Biochemist: This site asks a binder to handle exposed acidic side chains on both a sheet and a helix, with an arginine among the acids on the sheet and little greasy surface to grip. The target is a fibrinogen C-terminal domain-containing protein from a viral metagenome.

Target sequence: MSRGAGRGNVIIDSLPDNKYKVSDVDNAGDPEYCGFLHASGGWYIIEITGGTEYRYAKGDADYATNWTGRAELSYGYYSETF

Starting antibody Fv: VH: EVQLQESGPSLVKPSQTLSLTCSVTGDSISEYAWSWIRKFPGNKLEYMGYIDLNGDTDYHPSLKSRISITRDTSKNQYYLQLNSVTTEDTATYYCARKSGAYWGQGTSVTVSS VL: DIVLTQSPATLSVTPGDSVSLSCRASQSVGLRLHWYQQKSHESPRLLIKYAKTLLSGIPSRFSGSGSGTDFTLSINSVETEDFGMYFCQQMDSDPPTFGGGTKLEIK

A model of the two together, with the target as the first chain:
Amino acid sequence: MSRGAGRGNVIIDSLPDNKYKVSDVDNAGDPEYCGFLHASGGWYIIEITGGTEYRYAKGDADYATNWTGRAELSYGYYSETF
Amino acid sequence: EVQLQESGPSLVKPSQTLSLTCSVTGDSISEYAWSWIRKFPGNKLEYMGYIDLNGDTDYHPSLKSRISITRDTSKNQYYLQLNSVTTEDTATYYCARKSGAYWGQGTSVTVSS
Amino acid sequence: DIVLTQSPATLSVTPGDSVSLSCRASQSVGLRLHWYQQKSHESPRLLIKYAKTLLSGIPSRFSGSGSGTDFTLSINSVETEDFGMYFCQQMDSDPPTFGGGTKLEIK
Repeated sequence: MSRGAGRGNVIIDSLPDNKYKVSDVDNAGDPEYCGFLHASGGWYIIEITGGTEYRYAKGDADYATNWTGRAELSYGYYSETF
Repeated sequence: EVQLQESGPSLVKPSQTLSLTCSVTGDSISEYAWSWIRKFPGNKLEYMGYIDLNGDTDYHPSLKSRISITRDTSKNQYYLQLNSVTTEDTATYYCARKSGAYWGQGTSVTVSS
Repeated sequence: DIVLTQSPATLSVTPGDSVSLSCRASQSVGLRLHWYQQKSHESPRLLIKYAKTLLSGIPSRFSGSGSGTDFTLSINSVETEDFGMYFCQQMDSDPPTFGGGTKLEIK
């Protein structure tokens, strides 16, 4: 992707402060968990049940603690969480 | 090994406040979410509420006006306060990790004049 | 609140029988339905999490099935240690709620 003169279709997805990156995955059991961390310290975790059902938790800080306690977070639908 | 132990009075008079303590060993309570659940005579279970990793609480709507769950991370304890009790609050009270994997032994509380 | 209706209320069986316990939710809870056992004078014991996942240390004669609103706990060849109360619990929507329980008793 290039920086376009018209600005309409350019997506600047290389800006690290606008992206969440995968930080941790726990796929050893059911549910499975995927943790995502933003450069600002914000985070979200996906709880995946039966390989098919996705629920979300998010926070603004303390990712490491919340990743450790991932099984005990309150997970909701995407529209309820974001 | 994670262990939870409830403590508090076994008898409380109507209109008073029920206060219970859960002492946790084996895990730091700041890393997990912790619940209070009670079992009424007749084997009915009610999820009263929990306190999460950040210290935020969520309560059963029917109890919201009179319940408080707090914690003291330095003592590794969390607490239940239930105000304005009636005989209908007579139950066995359990503390538990929110996941359900660890429970205390339960403490029987009778509300009676 | 999501209401969980367990049936039957009481199930009388002889050791060696196989049984199924039902839990029905008033609205979908997906797979976020858990099963507990509570024997006399004991705390609840988590048997199955997320409808189907057996906890470590729980005998393989226990199994769970279902999704959405209709869930089943099955015990293949009941043993004497299995008698007691069984509760389902949903954790999909706040507040978490329990079913009314099924008493499994010796015939």

Structural biologist: All structures and effects here come from computation, not experiment. H: and L: mark the antibody's heavy and light chains, each numbered sequentially; residues without a prefix are the target's. The baseline is the best design so far.

Biochemist: The first round is H:R97A+H:S99P, in CDR-H3. H:R97 packs against the target's helical E72 and forms a salt bridge with it, while H:S99 grazes it. Is predicted binding tighter, looser or the same?

Structural biologist: Far looser, with no reliable pose. Alanine cannot pair with a carboxylate and proline restricts the backbone, so either could be responsible.

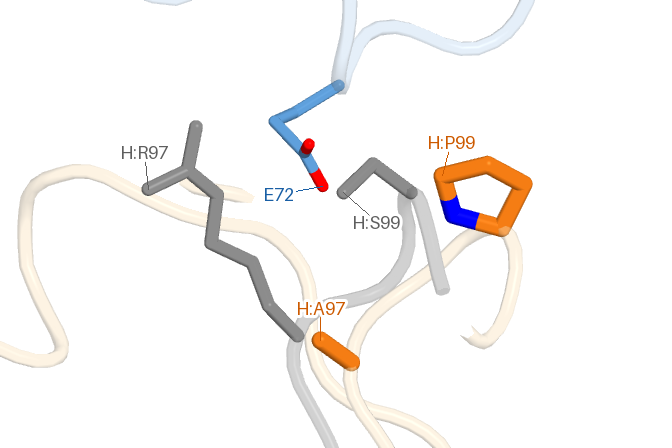
H:R97A+H:S99P beside E72, with old side chains gray, new ones orange and target residues blue. Here and below, any dashes link polar atoms that lie close in one sampled model; a bond that most other predictions lack is treated as absent in the text.

Biochemist: Next is H:E31D+L:D92Q. H:E31 in CDR-H1 brushes T68 and G69; L:D92 in CDR-L3 forms a salt bridge with R55. Would predicted binding stay the same?

Structural biologist: Yes, about the same, so the baseline stands. H:D31 skims T65 and G69, and L:Q92 only brushes R55 and Y77. That salt bridge seems dispensable.

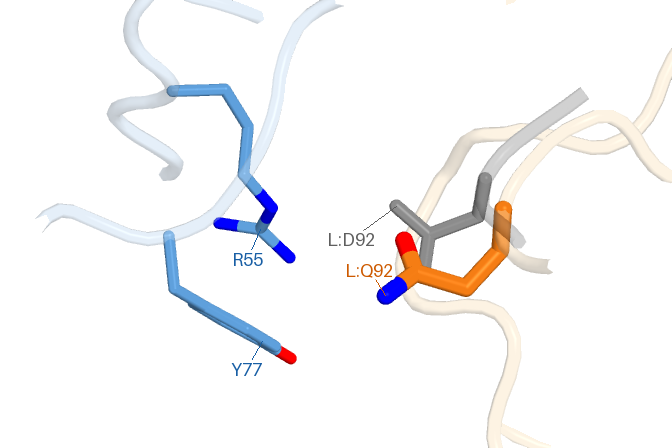
L:D92Q with R55 and Y77.

Biochemist: In H:L53Y+L:K49R, the CDR-H2 leucine packs against T65, N66 and L73, and the framework lysine just reaches D30. Does predicted binding go down?

Structural biologist: Yes, sharply, and the placement becomes uncertain. Tyrosine may be too bulky against the helix, though the arginine could also contribute.

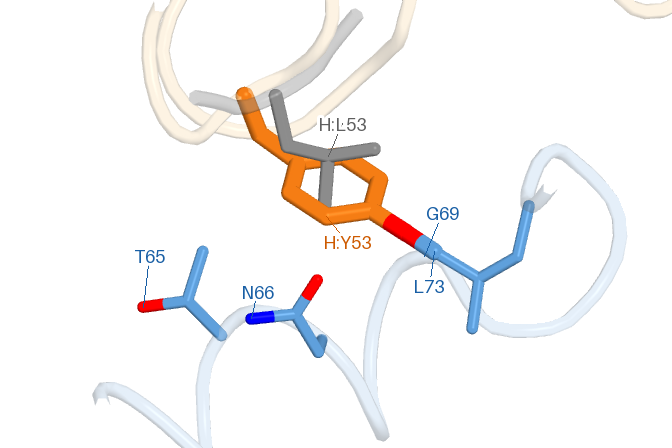
H:L53Y with T65, N66, G69 and L73.

Biochemist: Take L:T53N+L:D92Y. L:T53 in CDR-L2 lightly touches D30, and L:D92 pairs with R55. Is this variant predicted to bind worse?

Structural biologist: Yes, worse, without a trustworthy pose. Since glutamine is tolerated at L:92, I suspect the ring's bulk or the new asparagine more than the lost charge.

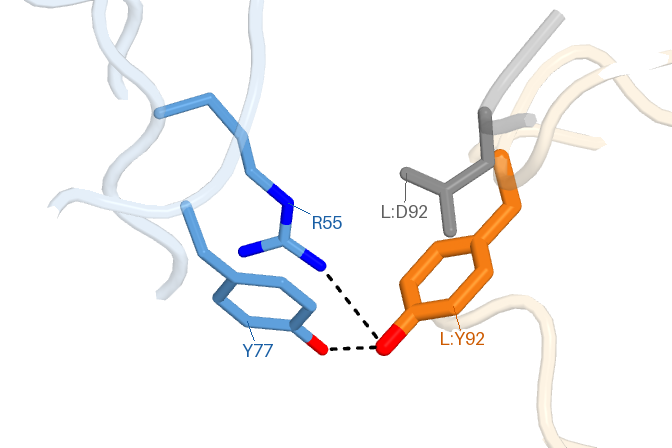
L:D92Y with R55 and Y77.

Biochemist: What is the predicted verdict on L:G30L+L:T53I? L:G30 in CDR-L1 grazes E53, and L:T53 grazes D30.

Structural biologist: Looser, and no dependable pose emerges. Replacing glycine may crowd the loop or restrict its shape, but this pair cannot separate the two effects.

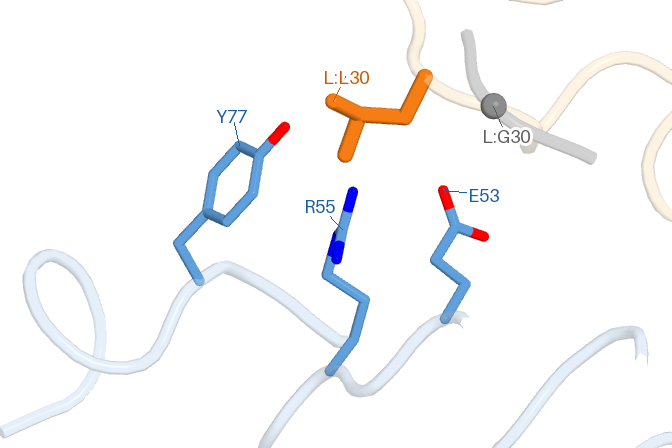
L:G30L with E53, R55 and Y77.

Biochemist: Now H:A33G+H:K98R+L:R32Y. H:A33 brushes E72, and H:K98 hydrogen-bonds to S74 and the E72 backbone. L:R32 forms salt bridges with E47 and E53, hydrogen-bonds to T49 and lies against the like-charged R55. Would predicted binding hold level?

Structural biologist: No, it would decrease, and the binding mode is unresolved. Tyrosine cannot balance those glutamates, which makes L:R32Y a plausible but unproven cause.

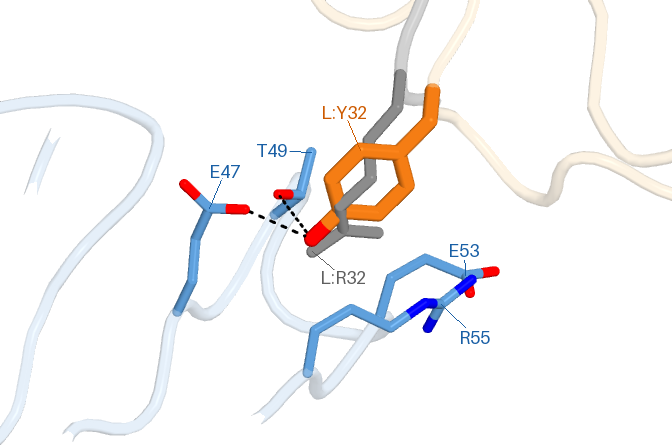
L:R32Y with E47, T49, E53 and R55.

Biochemist: With H:L53Q+H:N54H+L:K49R, we replace the leucine against T65, N66 and L73, an asparagine skimming D62 and N66, and the lysine near D30. Is binding expected to fall?

Structural biologist: Yes, it falls, with no convincing pose. Glutamine may suit the L73 surface poorly, but both losses involving H:L53 also include L:K49R, so the cause stays open.

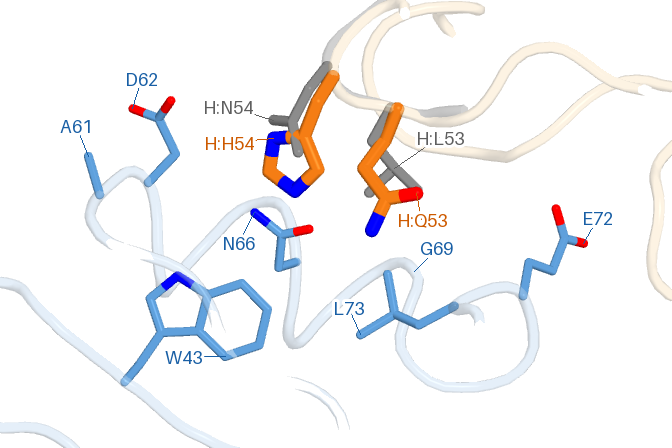
H:L53Q+H:N54H overlaid on the baseline pose, near W43, D62, N66 and L73.

Biochemist: Consider H:A33L+L:L31T. H:A33 barely reaches E72; L:L31 packs against T49 and E53, and its backbone hydrogen-bonds to E53. Is predicted binding worse?

Structural biologist: Yes, far worse, and the complex cannot be placed with confidence. Leucine may overfill the space near E72, while threonine offers less nonpolar surface to the sheet.

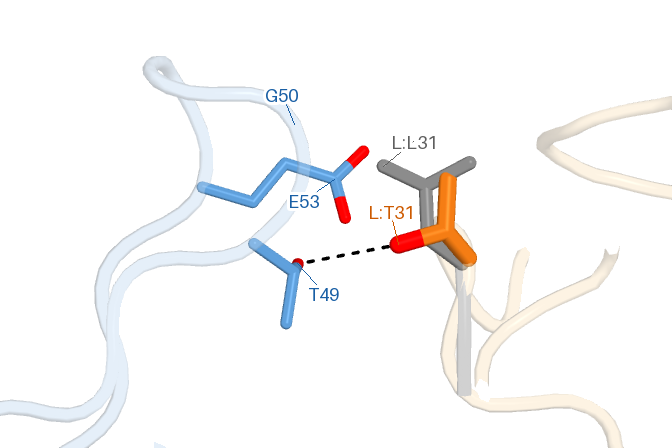
L:L31T with T49, G50 and E53.

Biochemist: Then comes H:Y32N+H:D56K+H:T57I. H:Y32 packs against E72; the other two, in CDR-H2, make no lasting target contact. Tighter, looser or the same in the prediction?

Structural biologist: Tighter, and this becomes the baseline. H:N32 still packs against E72, H:K56 and H:I57 make no lasting contact, and H:K98 loses its hydrogen bond to S74. The contacts don't explain the gain. Trading an acid for a base might help near an acidic target, but no substitution is isolated.

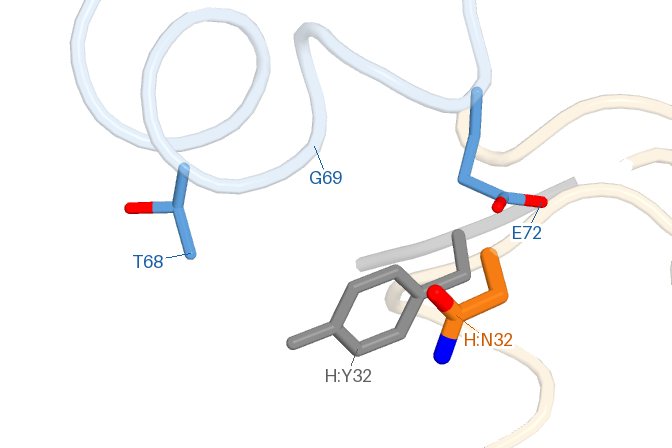
H:Y32N with T68, G69 and E72.

Biochemist: On that baseline comes H:N54S+L:G30N+L:L31F. H:N54 now hydrogen-bonds to N66, L:G30 grazes E53, and L:L31 lies against T49 and E53. Would predicted binding be unchanged?

Structural biologist: No, it would drop steeply, leaving no credible pose. Variants with either a smaller or a larger residue at L:31 have lost ground, perhaps because leucine fits closely, though neither change comes alone.

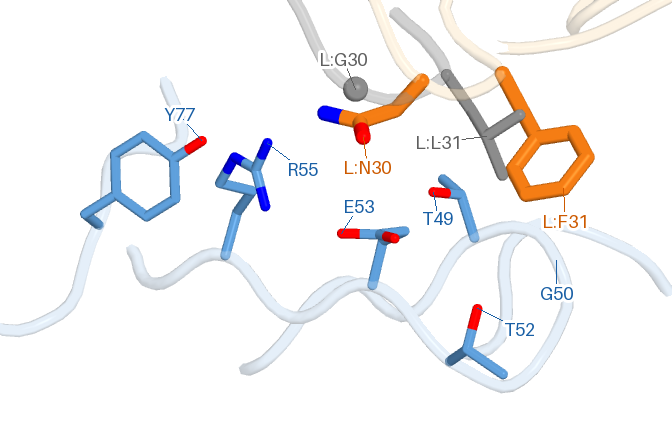
L:G30N+L:L31F with T49, G50, E53 and R55.

Biochemist: L:G30R+L:R32Q replaces the glycine beside E53 and the arginine bridging E47 and E53. Does modelled binding go down?

Structural biologist: Yes, a long way, and the pose is doubtful. Neutral glutamine cannot form those salt bridges, and an arginine elsewhere in the loop is apparently no replacement.

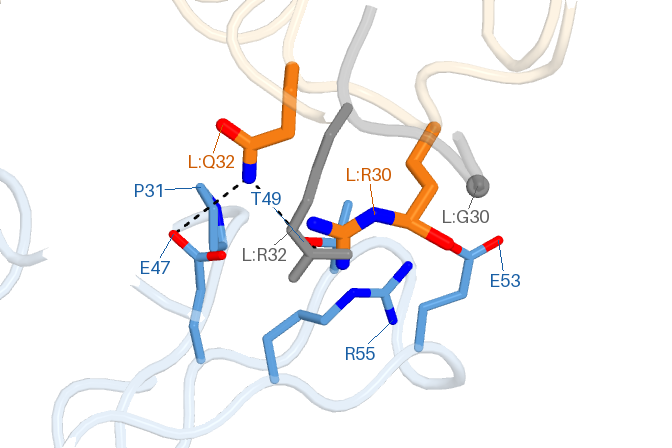
L:G30R+L:R32Q with E47, T49, E53 and R55.

Biochemist: In H:S99Q+L:G30R, the serine lightly touches E72 and the glycine lightly touches E53. Is the variant expected to bind worse?

Structural biologist: Yes, worse. H:Q99 hydrogen-bonds to the A71 backbone and packs against A71 and E72. L:R30 packs against E53 but sits near the positive R55, and L:Y50 loses its packing against E47. Repulsion or a disturbed light-chain fit may outweigh the added contacts.

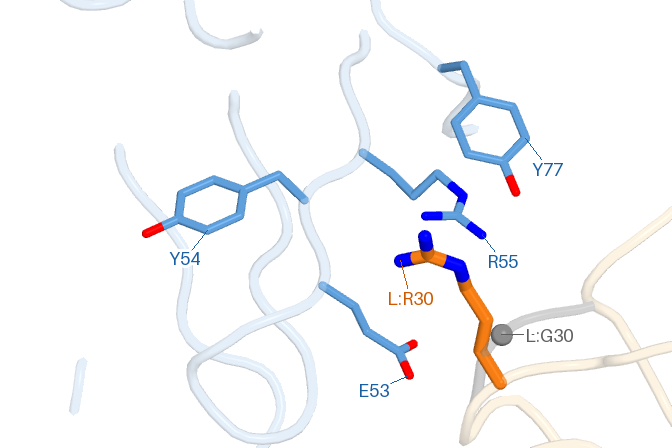
L:G30R with E53, Y54, R55 and Y77.

Biochemist: What is the predicted verdict on H:A33G+H:L53P? The H:A33 backbone now hydrogen-bonds to E72, and H:L53 rests against T65, N66 and L73.

Structural biologist: Tighter, so both are carried forward. H:G33 only brushes E72, while H:P53 packs against G69, E72 and L73. H:E31 gains packing with T68, H:Y50 with S74 and H:D52 with L73. Compact residues may let the heavy chain settle closer, consistent with the losses involving longer ones at both positions. H:A33G also appears in an earlier loss, so I credit only the pair.

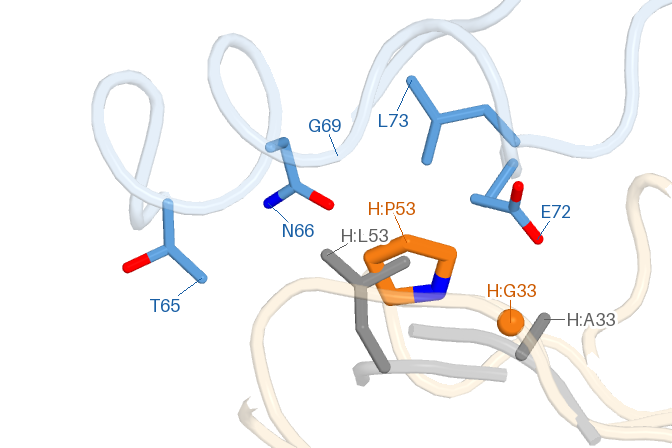
H:A33G+H:L53P with T65, N66, G69, E72 and L73.

Biochemist: Next, L:G30R+L:Y50G. L:G30 skims E53 and R55; L:Y50 in CDR-L2 packs against P31, E47 and T49 and hydrogen-bonds to E47. Would predicted binding stay the same?

Structural biologist: No, it would decrease greatly, with no settled pose. Glycine removes both ring and hydroxyl, probably leaving a gap, and L:G30R is again part of a loss.

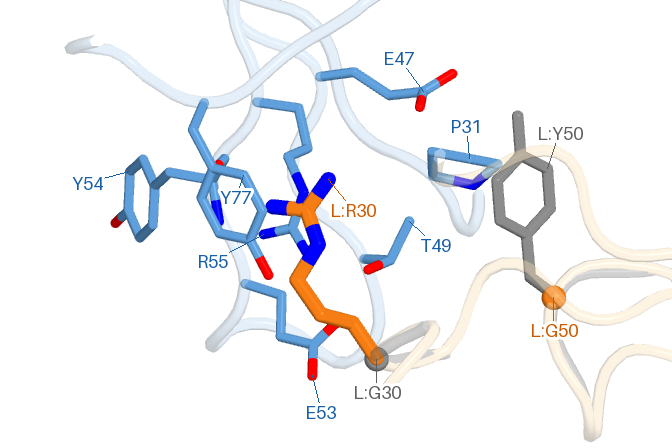
L:G30R+L:Y50G overlaid on the baseline pose, near P31, E47, T49, E53 and R55.

Biochemist: In H:S30N+L:D92Q, the CDR-H1 serine just reaches T65 and the aspartate pairs with R55. Does predicted binding fall?

Structural biologist: No, it stays about level, and the baseline is kept. H:N30 still grazes T65, L:Q92 hydrogen-bonds to R55 and Y77, and H:N54 loses its bond to N66. A neutral polar group again seems adequate at L:92.

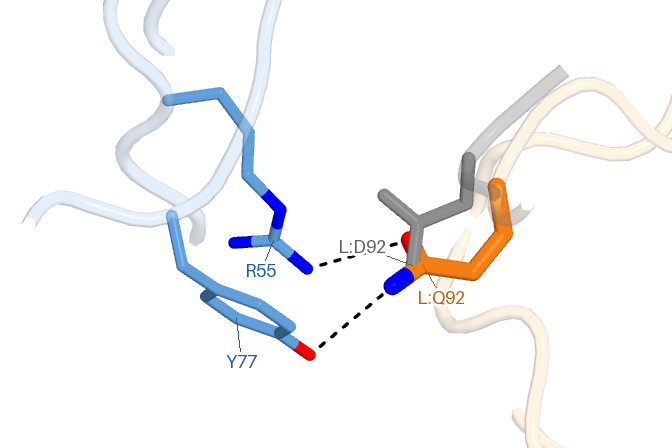
L:D92Q beside R55 and Y77.

Biochemist: Take H:S30I+H:E31K+L:Y50K. H:S30 brushes T65, H:E31 packs against T68, and L:Y50 covers P31, E47 and T49, hydrogen-bonding to E47. Is binding predicted to be worse?

Structural biologist: Yes, far worse. H:I30 still brushes T65, and H:K31 only skims T68 and G69. L:K50 packs against P31 and T49 and forms a salt bridge with E47. The ring's broad surface may matter more than a charge pair, although the heavy-chain changes could share the blame.

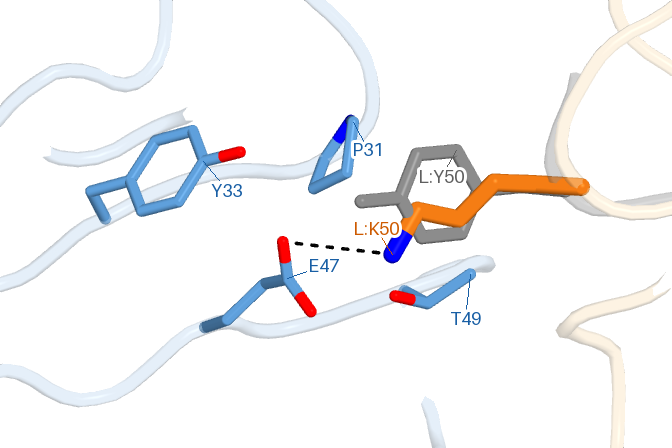
L:Y50K with P31, Y33, E47 and T49.

Biochemist: With H:A101D+L:T53I, the CDR-H3 alanine has no persistent contact and the threonine grazes D30. Is predicted binding tighter, looser or the same?

Structural biologist: Tighter, and both are kept. L:I53 packs against D30, while H:D101 lies near the like-charged E72, which hardly explains a gain. The added packing may help, but L:T53I also features in a loss alongside L:G30L, so neither substitution earns sole credit.

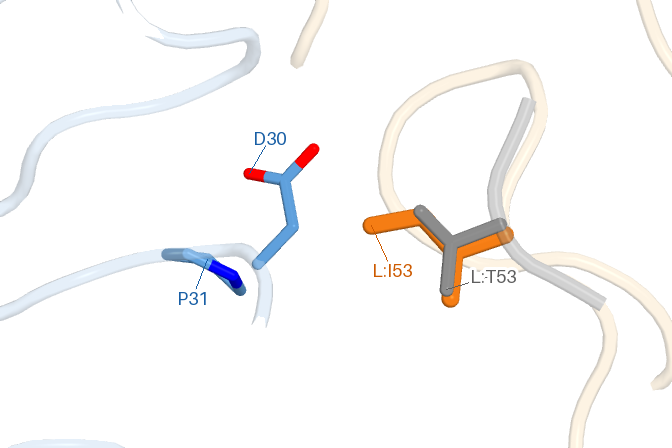
L:T53I with D30 and P31.

Biochemist: Which design is best overall?

Structural biologist: That last one, H:Y32N+H:A33G+H:L53P+H:D56K+H:T57I+H:A101D+L:T53I. It is predicted to bind far better than the start, with a confidently modelled interface.

Final sequence: VH: EVQLQESGPSLVKPSQTLSLTCSVTGDSISENGWSWIRKFPGNKLEYMGYIDPNGKIDYHPSLKSRISITRDTSKNQYYLQLNSVTTEDTATYYCARKSGDYWGQGTSVTVSS VL: DIVLTQSPATLSVTPGDSVSLSCRASQSVGLRLHWYQQKSHESPRLLIKYAKILLSGIPSRFSGSGSGTDFTLSINSVETEDFGMYFCQQMDSDPPTFGGGTKLEIK

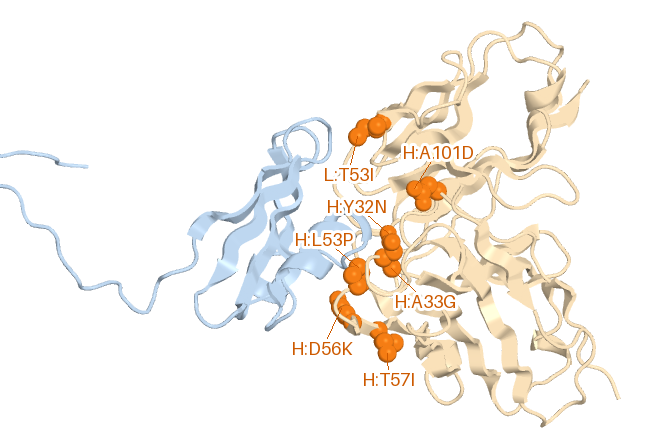
The whole final complex, with the target pale blue, the binder pale orange and side chains that differ from the start as orange spheres.

Biochemist: So what does this target want from a binder?

Structural biologist: Around the helix, the predictions favor surrounding E72 with a salt bridge from H:R97, packing from H:N32, and hydrogen bonds from H:S99 and the H:K98 backbone. They favor compact residues at H:33 and H:53, with proline against G69, E72 and L73. Polar groups at H:Y50, H:D52 and H:K56 meet S74 in the final model, and H:N54 lies against W43 and N66.

On the sheet, they favor arginine at L:32 for E47 and E53, tyrosine at L:50 over P31, E47 and T49, leucine at L:31 and glycine at L:30. Isoleucine at L:53 can pack against D30, and L:92 accepts aspartate or glutamine beside R55.

With the caveat that every substitution comes in combination, the predictions argue against bulk at H:33 and H:53, any of the side chains tried at L:30, removing H:R97 or L:R32, and giving up the L:Y50 ring, even for a new salt bridge.